# A minibinder on the active-site face of thioredoxin

The binder covered the active-site face of a Chloroflexota thioredoxin: the exposed tryptophan and the cysteine pair beside it, the helix leading away from them, and two neighbouring loops. The surface was largely nonpolar, with accessible backbone and a charged rim.

Target: MSEVNYVTKDKFKEDVLEAGTPILIDFTADWCGPCKMMAPVLAELAKEWEGKIKILKLDVDENKEIAARYGVMSIPTLMLFVNGEVAERLTGYKPKKKLIKKFREYIN

Starting binder, 83 residues: DNEEIEEAIRIFKESKEKFEKATKEQARMWLESLFIAGMDDDDEEKYEKILKEYAKKLDELLKKGDNKKAFNFLVDVFIKFLQ

The two are predicted to dock like this:
Amino acid sequence: MSEVNYVTKDKFKEDVLEAGTPILIDFTADWCGPCKMMAPVLAELAKEWEGKIKILKLDVDENKEIAARYGVMSIPTLMLFVNGEVAERLTGYKPKKKLIKKFREYIN
Amino acid sequence: DNEEIEEAIRIFKESKEKFEKATKEQARMWLESLFIAGMDDDDEEKYEKILKEYAKKLDELLKKGDNKKAFNFLVDVFIKFLQ
């Protein structure tokens, strides 16, 4: 079963900006109840999207500089990086079907 | 569908203790996240007034120290808008 790993500021360039595949970042925090609601959905999608979109988590309290850089003002926020650029952004809890619909073009 | 929603509610209710320790700003983020769960991206103006009304209600409950009622209010918001 695929688990969604954390990325930190020290590895952000290597693991996100220089990645060869689209990277979906889940901006989250330990205190965030709605973020917890989305976690199992993202774990399912990480498995289904293996090889197409890689999903990582970023803790906004531990990485405030990155959250500020990308204008993350509310969590959860999903942000898709393609070739080091933000391609899509989605804020708030979303059920699985809406996440699939939002990111469909990057999978096929 | 109904199973995903029921599971989401169950997981959310497990966060009650974290909510009781949340700052006012964090609590407002919870509300916003749950409020827009069922809404389409282009409905921003339509829901802005309603969201402001719900934010005032949440603030009132938190100011009174009614954290349990505030949490239940968020559960009700989630159920109401996740259709």
């Amino acid at each position: 079963m695929s688990e969604v790993n954390y990325v930190t500021k020290d590895k952000f360039k290597e693991d996100v900006l220089e990645a060869g595949t689209p990277i979906l970042i889940d901006f989250t925090a330990d205190w965030c109840g709605p973020c917890k609601m989305m976690a199992p959905v993202l774990a399912e999608l990480a498995k289904e999207w293996e090889g197409k979109i890689k999903i990582l988590k970023l803790d906004v309290d531990e990485n405030k500089e990155i959250a500020a850089r990308y204008g993350v003002m509310s969590i959860p926020t999903l942000m898709l990086f393609v070739n080091g650029e933000v391609a899509e952004r989605l804020t708030g809890y979303k059920p699985k079907k809406k996440l699939i619909k939002k990111f469909r073009e990057y999978i096929n | 569908d109904n199973e995903e929603i029921e599971e989401a509610i169950r997981i959310f209710k497990e966060s009650k203790e974290k909510f009781e320790k949340a700052t006012k700003e964090q609590a407002r983020m919870w509300l916003e996240s749950l409020f827009i769960a069922g809404m389409d991206d282009d409905d921003e103006e339509k829901y802005e007034k309603i969201l402001k009304e719900y934010a005032k209600k949440l603030d009132e409950l938190l100011k009174k120290g009614d954290n349990k009622k505030a949490f239940n209010f968020l559960v009700d918001v989630f159920i109401k808008f996740l259709q």

Binder helix 1 lay along target K36, M37 and P40, while helix 2 ran from target W31 across P34 to the loop carrying Y93. All structures here were modelled, and each effect on binding comes from calculation rather than experiment. Mutations always refer to the binder, and each variant was compared with the baseline, the best design up to that point.

## R10K + A22L + M29N

M29 rested against target W31 and S74, while R10 and A22 had no lasting contacts. The variant was predicted to bind more tightly and became the baseline. N29 kept both partners and hydrogen-bonded to the backbone of target I75. L22 and the unchanged F19 reached target W31, although binder E4 lost its hold on P95 and K96. The new hydrogen bond and better cover for the tryptophan may both have helped.

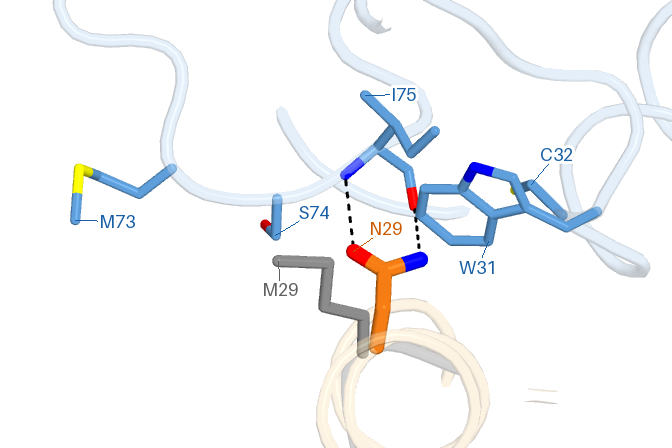
M29N near target W31, S74 and I75, with the old side chain gray, the new one orange and target residues blue. Only one of the repeated predictions is pictured each time, with dashes for its possible hydrogen bonds; the text follows the consensus of the predictions, so the two can differ.

## A8G + F19W + E32A + D41F

A8 touched target M37, and F19 lay against W31, G33 and K36. E32 and D41 only grazed target S74 and K98, respectively. This variant was far less likely to bind, by the model, and could not be placed reliably. Glycine may have loosened helix 1, or tryptophan crowded the active site.

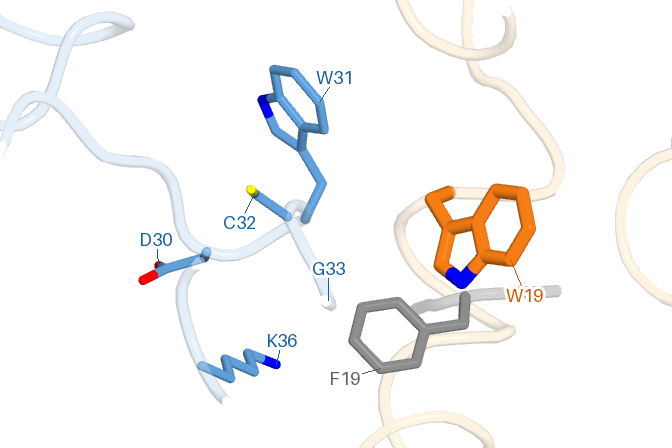
F19W beside target W31, G33 and K36.

## E4I + A8L + F19D + S33R

A8 and F19 changed again, along with E4, which brushed target M37 and Y93, and S33, which met P34 and shared a backbone hydrogen bond with Y93. The combination fell far behind in the prediction, with no trustworthy pose. Leucine and arginine probably needed more room than these close-fitting sites offered.

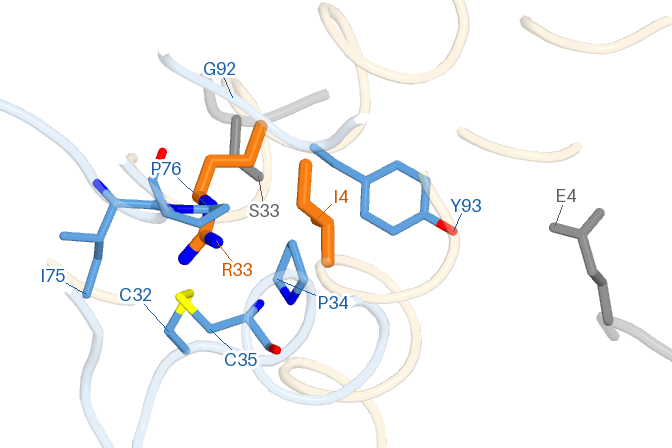
S33R and E4I laid onto the earlier pose, near target P34, I75 and Y93.

## E7I + Q26E + N29Y

E7 skimmed target M37, Q26 leaned on W31, and N29 bonded to the I75 backbone. Predicted binding was much weaker, and the orientation was uncertain. Tyrosine could hardly have reproduced the short amide's hydrogen bond, though the new charge at 26 was also suspect.

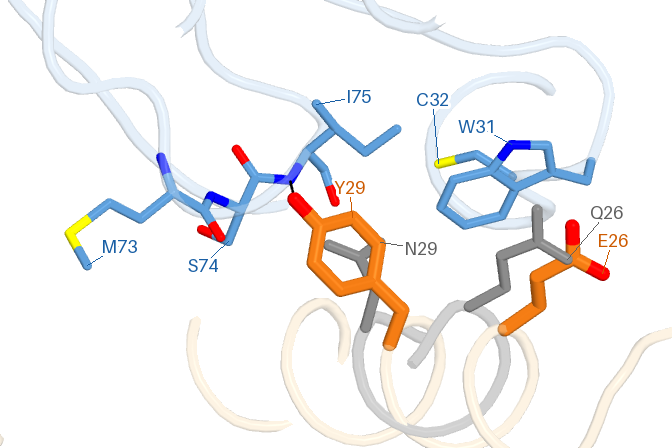
N29Y and Q26E near target W31, S74 and I75.

## A8D + L22F

A8 faced target M37, and L22 touched W31. The model found binding far less likely and offered no dependable complex. Burying a carboxylate against methionine would be costly, although the larger ring at 22 may have contributed.

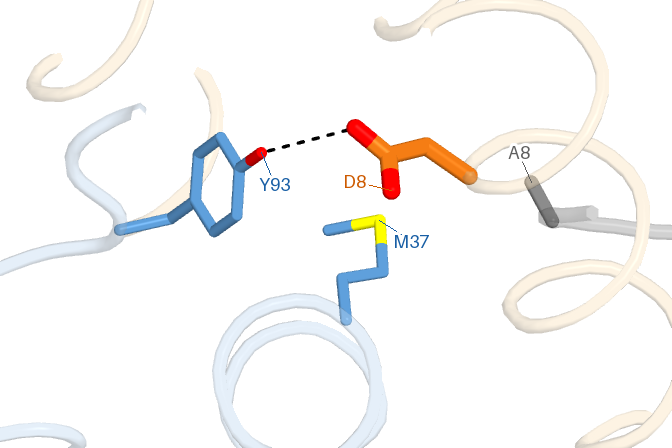
A8D beside target M37 and Y93.

## E4R + E7K + F19Y + N29L

Both glutamates lightly touched target M37, while F19 and N29 flanked W31. The variant came out far behind in the prediction. The binder shifted: L29 moved to target S74, T91 and G92, Y19 lost steady contact, and binder A8, I11 and F12 left M37. A new salt bridge from binder K21 to target D61 apparently could not offset those losses and the missing I75 hydrogen bond.

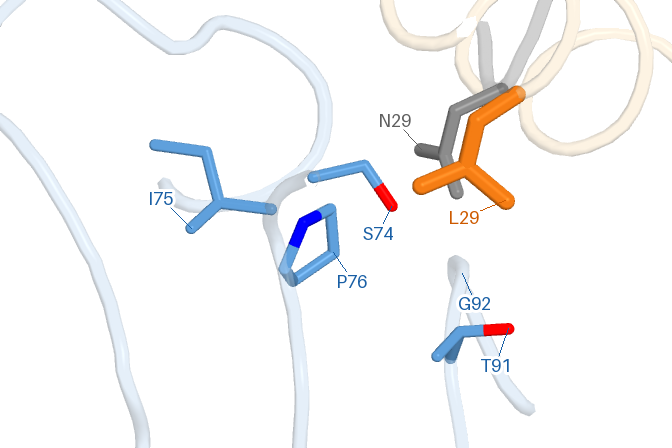
N29L near target S74, T91 and G92, with the old binder laid onto the new pose.

## I11A + Q26A + N29P + I36V

I11 covered target K36 and M37, Q26 and N29 adjoined W31, and I36 touched T91. Much weaker binding was predicted, without a credible pose. The smaller side chains gave up contact surface, and proline probably distorted helix 2.

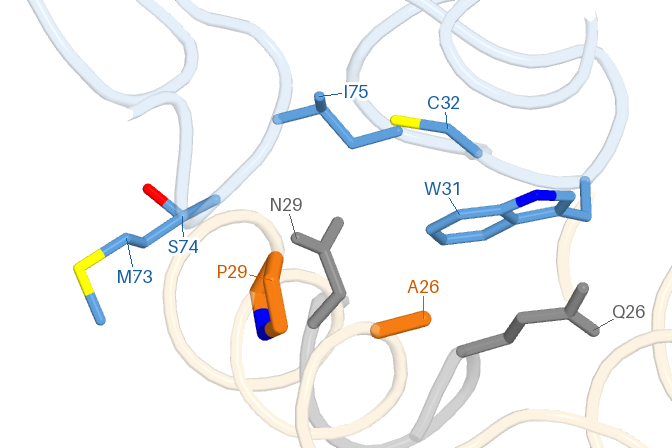
N29P and Q26A near target W31, S74 and I75.

## E17P + M39K

Neither residue had a persistent partner on the target. The pair was predicted to bind more tightly and was carried forward. K39 made a backbone hydrogen bond to target K94, and binder E4 regained P95 and K96, while binder K18 drew back from D30 and W31. P17 made no steady contact, so a small reseating of the binder seemed the likeliest explanation.

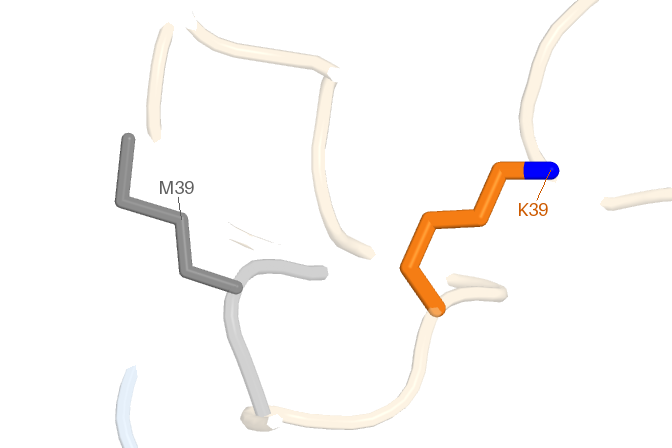
M39K, with the old binder laid onto the new pose and no target residue near enough to draw.

## N29W + I36L + K39L + D41T

N29 bonded to target I75, I36 and K39 both made backbone hydrogen bonds to K94, and D41 grazed R89, L90 and K102. This variant was predicted to bind more weakly. W29 fitted against target W31, M73, S74 and I75 but lacked the hydrogen bond. L36 kept its bond to K94, L39 did not, and binder D40 lost its salt bridge to K98. Extra nonpolar contact seemingly did not repay the lost polar links.

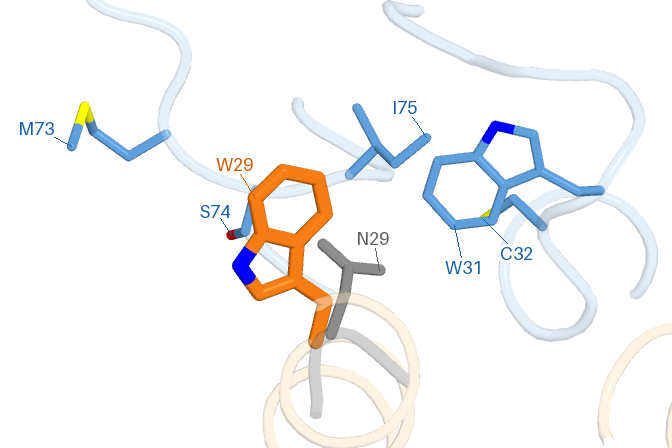
N29W against target W31, M73, S74 and I75.

## K18V + S33A + E45K + E48A

K18 brushed target D30 and W31, and S33 touched P34 and hydrogen-bonded to Y93. The two helix 3 glutamates had no steady contacts. The variant came out ahead in the prediction and became the baseline. V18 settled against target W31. A33 kept P34 and the backbone-to-backbone bond with Y93, so the serine hydroxyl appeared dispensable. Better packing on the tryptophan may have outweighed binder I36 letting go of G92 and K94.

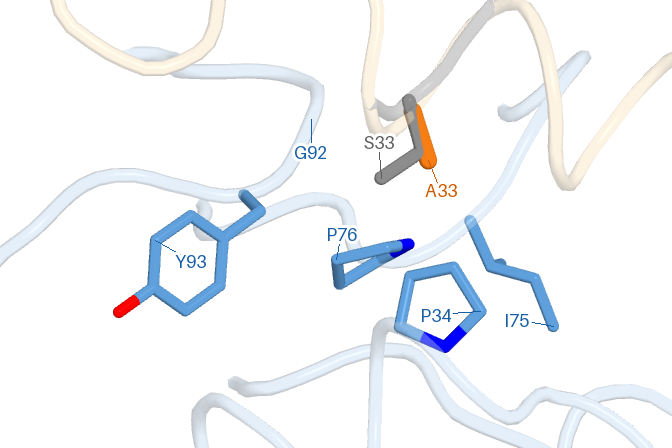
S33A beside target P34 and Y93.

## Q26A + E32P + F78I

Q26 touched target W31, E32 skimmed S74, and F78 reached from helix 4 to M37 and Y93. Binding became far less likely in the model, which found no convincing placement. A mid-helix proline and the loss of either side-chain contact were all plausible causes.

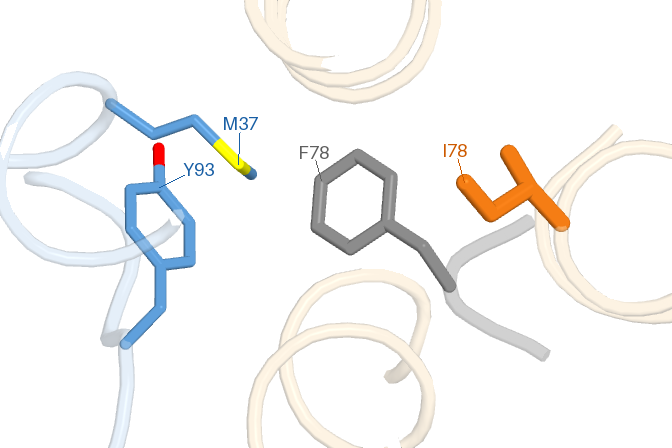
F78I near target M37 and Y93.

## E4R + A33G + L34M + D40S

E4 touched target V41, P95 and K96, bonding to the K96 backbone. A33 and L34 sat over P34, and D40 paired with K98. The prediction put this variant far behind and left its pose unresolved. Removing two acids near target lysines was probably unfavorable, and glycine may have softened helix 2.

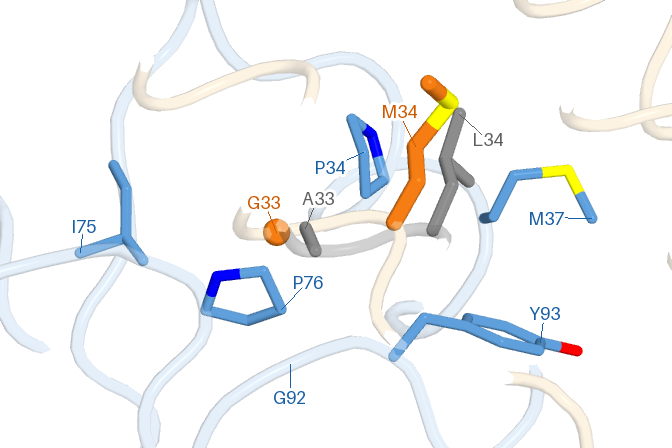
A33G and L34M near target P34, M37 and Y93.

## Q26R + N29M

Both residues bordered target W31, with N29 also bonding to I75. Far weaker binding was predicted, and no reliable pose emerged. Methionine gave up that bond, but it had been tolerated in the starting design, which cast suspicion on arginine at 26.

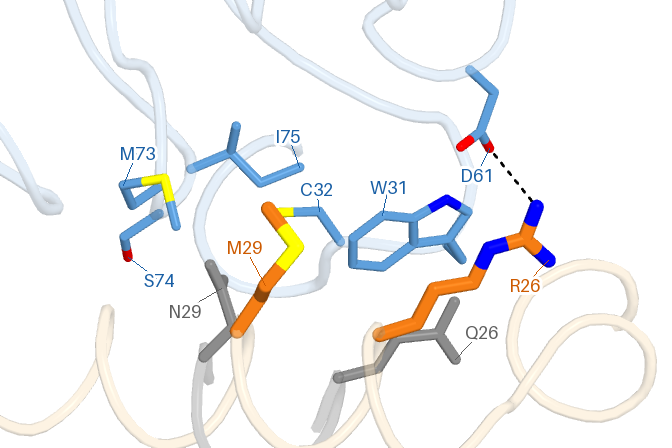
N29M and Q26R near target W31, S74 and I75.

## E4L + Q26H + N29Y + D40Y

Q26 and N29 adjoined target W31, while E4 and D40 engaged K96 and K98, respectively. By the model, the variant was much less likely to bind and had no well-defined position. Polar anchors were removed at both ends of the interface, and their separate costs could not be told apart.

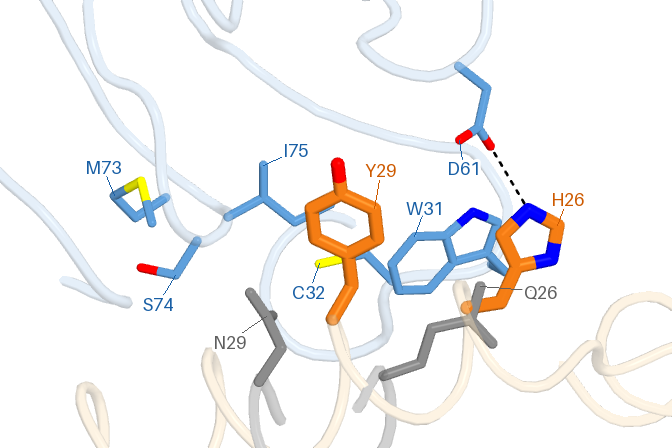
N29Y and Q26H near target W31, S74 and I75.

## V18P + L34M + K39R

V18 touched target W31, L34 covered P34 and M37, and K39 bonded through backbone to K94. The result lay far behind in the prediction. M34 and R39 preserved their predecessors' contacts, and binder I36 regained G92 and K94, but P18 and L22 both came away from W31. A second proline directly after binder P17 may have reshaped the end of helix 1.

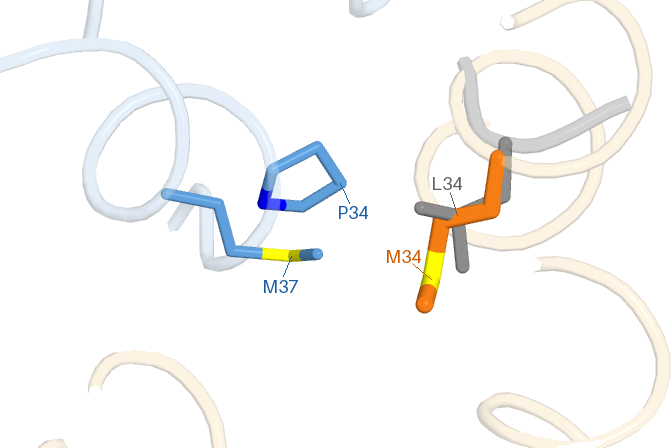
L34M against target P34 and M37.

## E7R + F12L + Y47N + L82V

E7 and Y47 had no steady contacts, F12 touched target M37, and L82 grazed Y93 and P95. The model predicted tighter binding, and these mutations were kept. R7 lay across target P40 and formed a salt bridge with E44. L12 retained M37, and binder I36 recovered G92 and K94. The new ion pair was a likely contributor, though it was never tested alone.

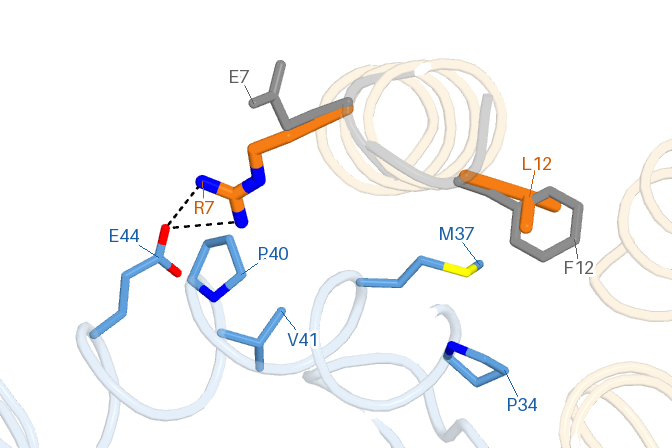
E7R and F12L near target M37, P40 and E44.

## V18F + Q26L + F78Y

V18 and Q26 touched target W31, and F78 met M37 and Y93. This variant was predicted to bind far more weakly, with no secure pose. Phenylalanine may have crowded the tryptophan, leucine removed an amide, and the tyrosine hydroxyl may have lacked a partner.

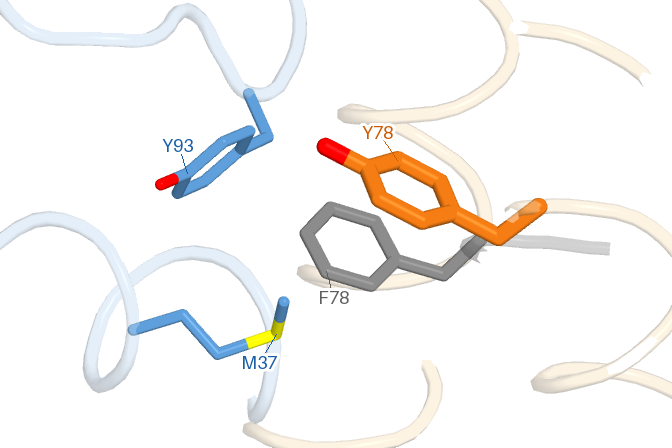
F78Y laid onto the earlier pose, near target M37 and Y93.

## What this surface wanted

The best design combined R10K + A22L + M29N, E17P + M39K, K18V + S33A + E45K + E48A, and E7R + F12L + Y47N + L82V. It was predicted to bind far more tightly than the start, with a confidently modelled interface.

Final binder: DNEEIERAIKILKESKPVFEKLTKEQARNWLEALFIAGKDDDDEKKNAKILKEYAKKLDELLKKGDNKKAFNFLVDVFIKFVQ

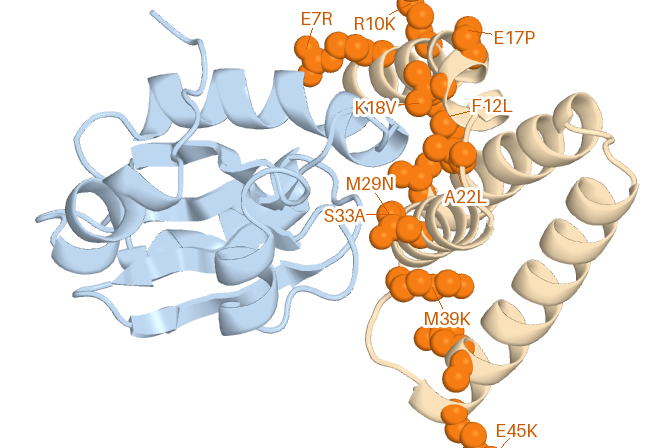
The final complex, with the target pale blue, the binder pale orange and side chains that differ from the start as orange spheres.

Since mutations always came in groups, preferences at single positions remained inferences. The predictions favored enclosing target W31 with binder V18, L22, Q26 and W30, and covering target P34, M37 and Y93 with nonpolar side chains: A8, I11, L12, L34, A37 and F78. They favored a short amide at 29 to bond with the target I75 backbone, and a small residue at 33, where the binder's backbone met that of Y93. At the rim, they favored arginine at 7 for target E44, and acids at 4 and 40 near target K96 and K98.

The predictions disfavored variants that replaced binder A8, F19, Q26, N29 or F78, put proline or glycine into helix 2, uncovered target W31, or traded polar anchors for nonpolar bulk.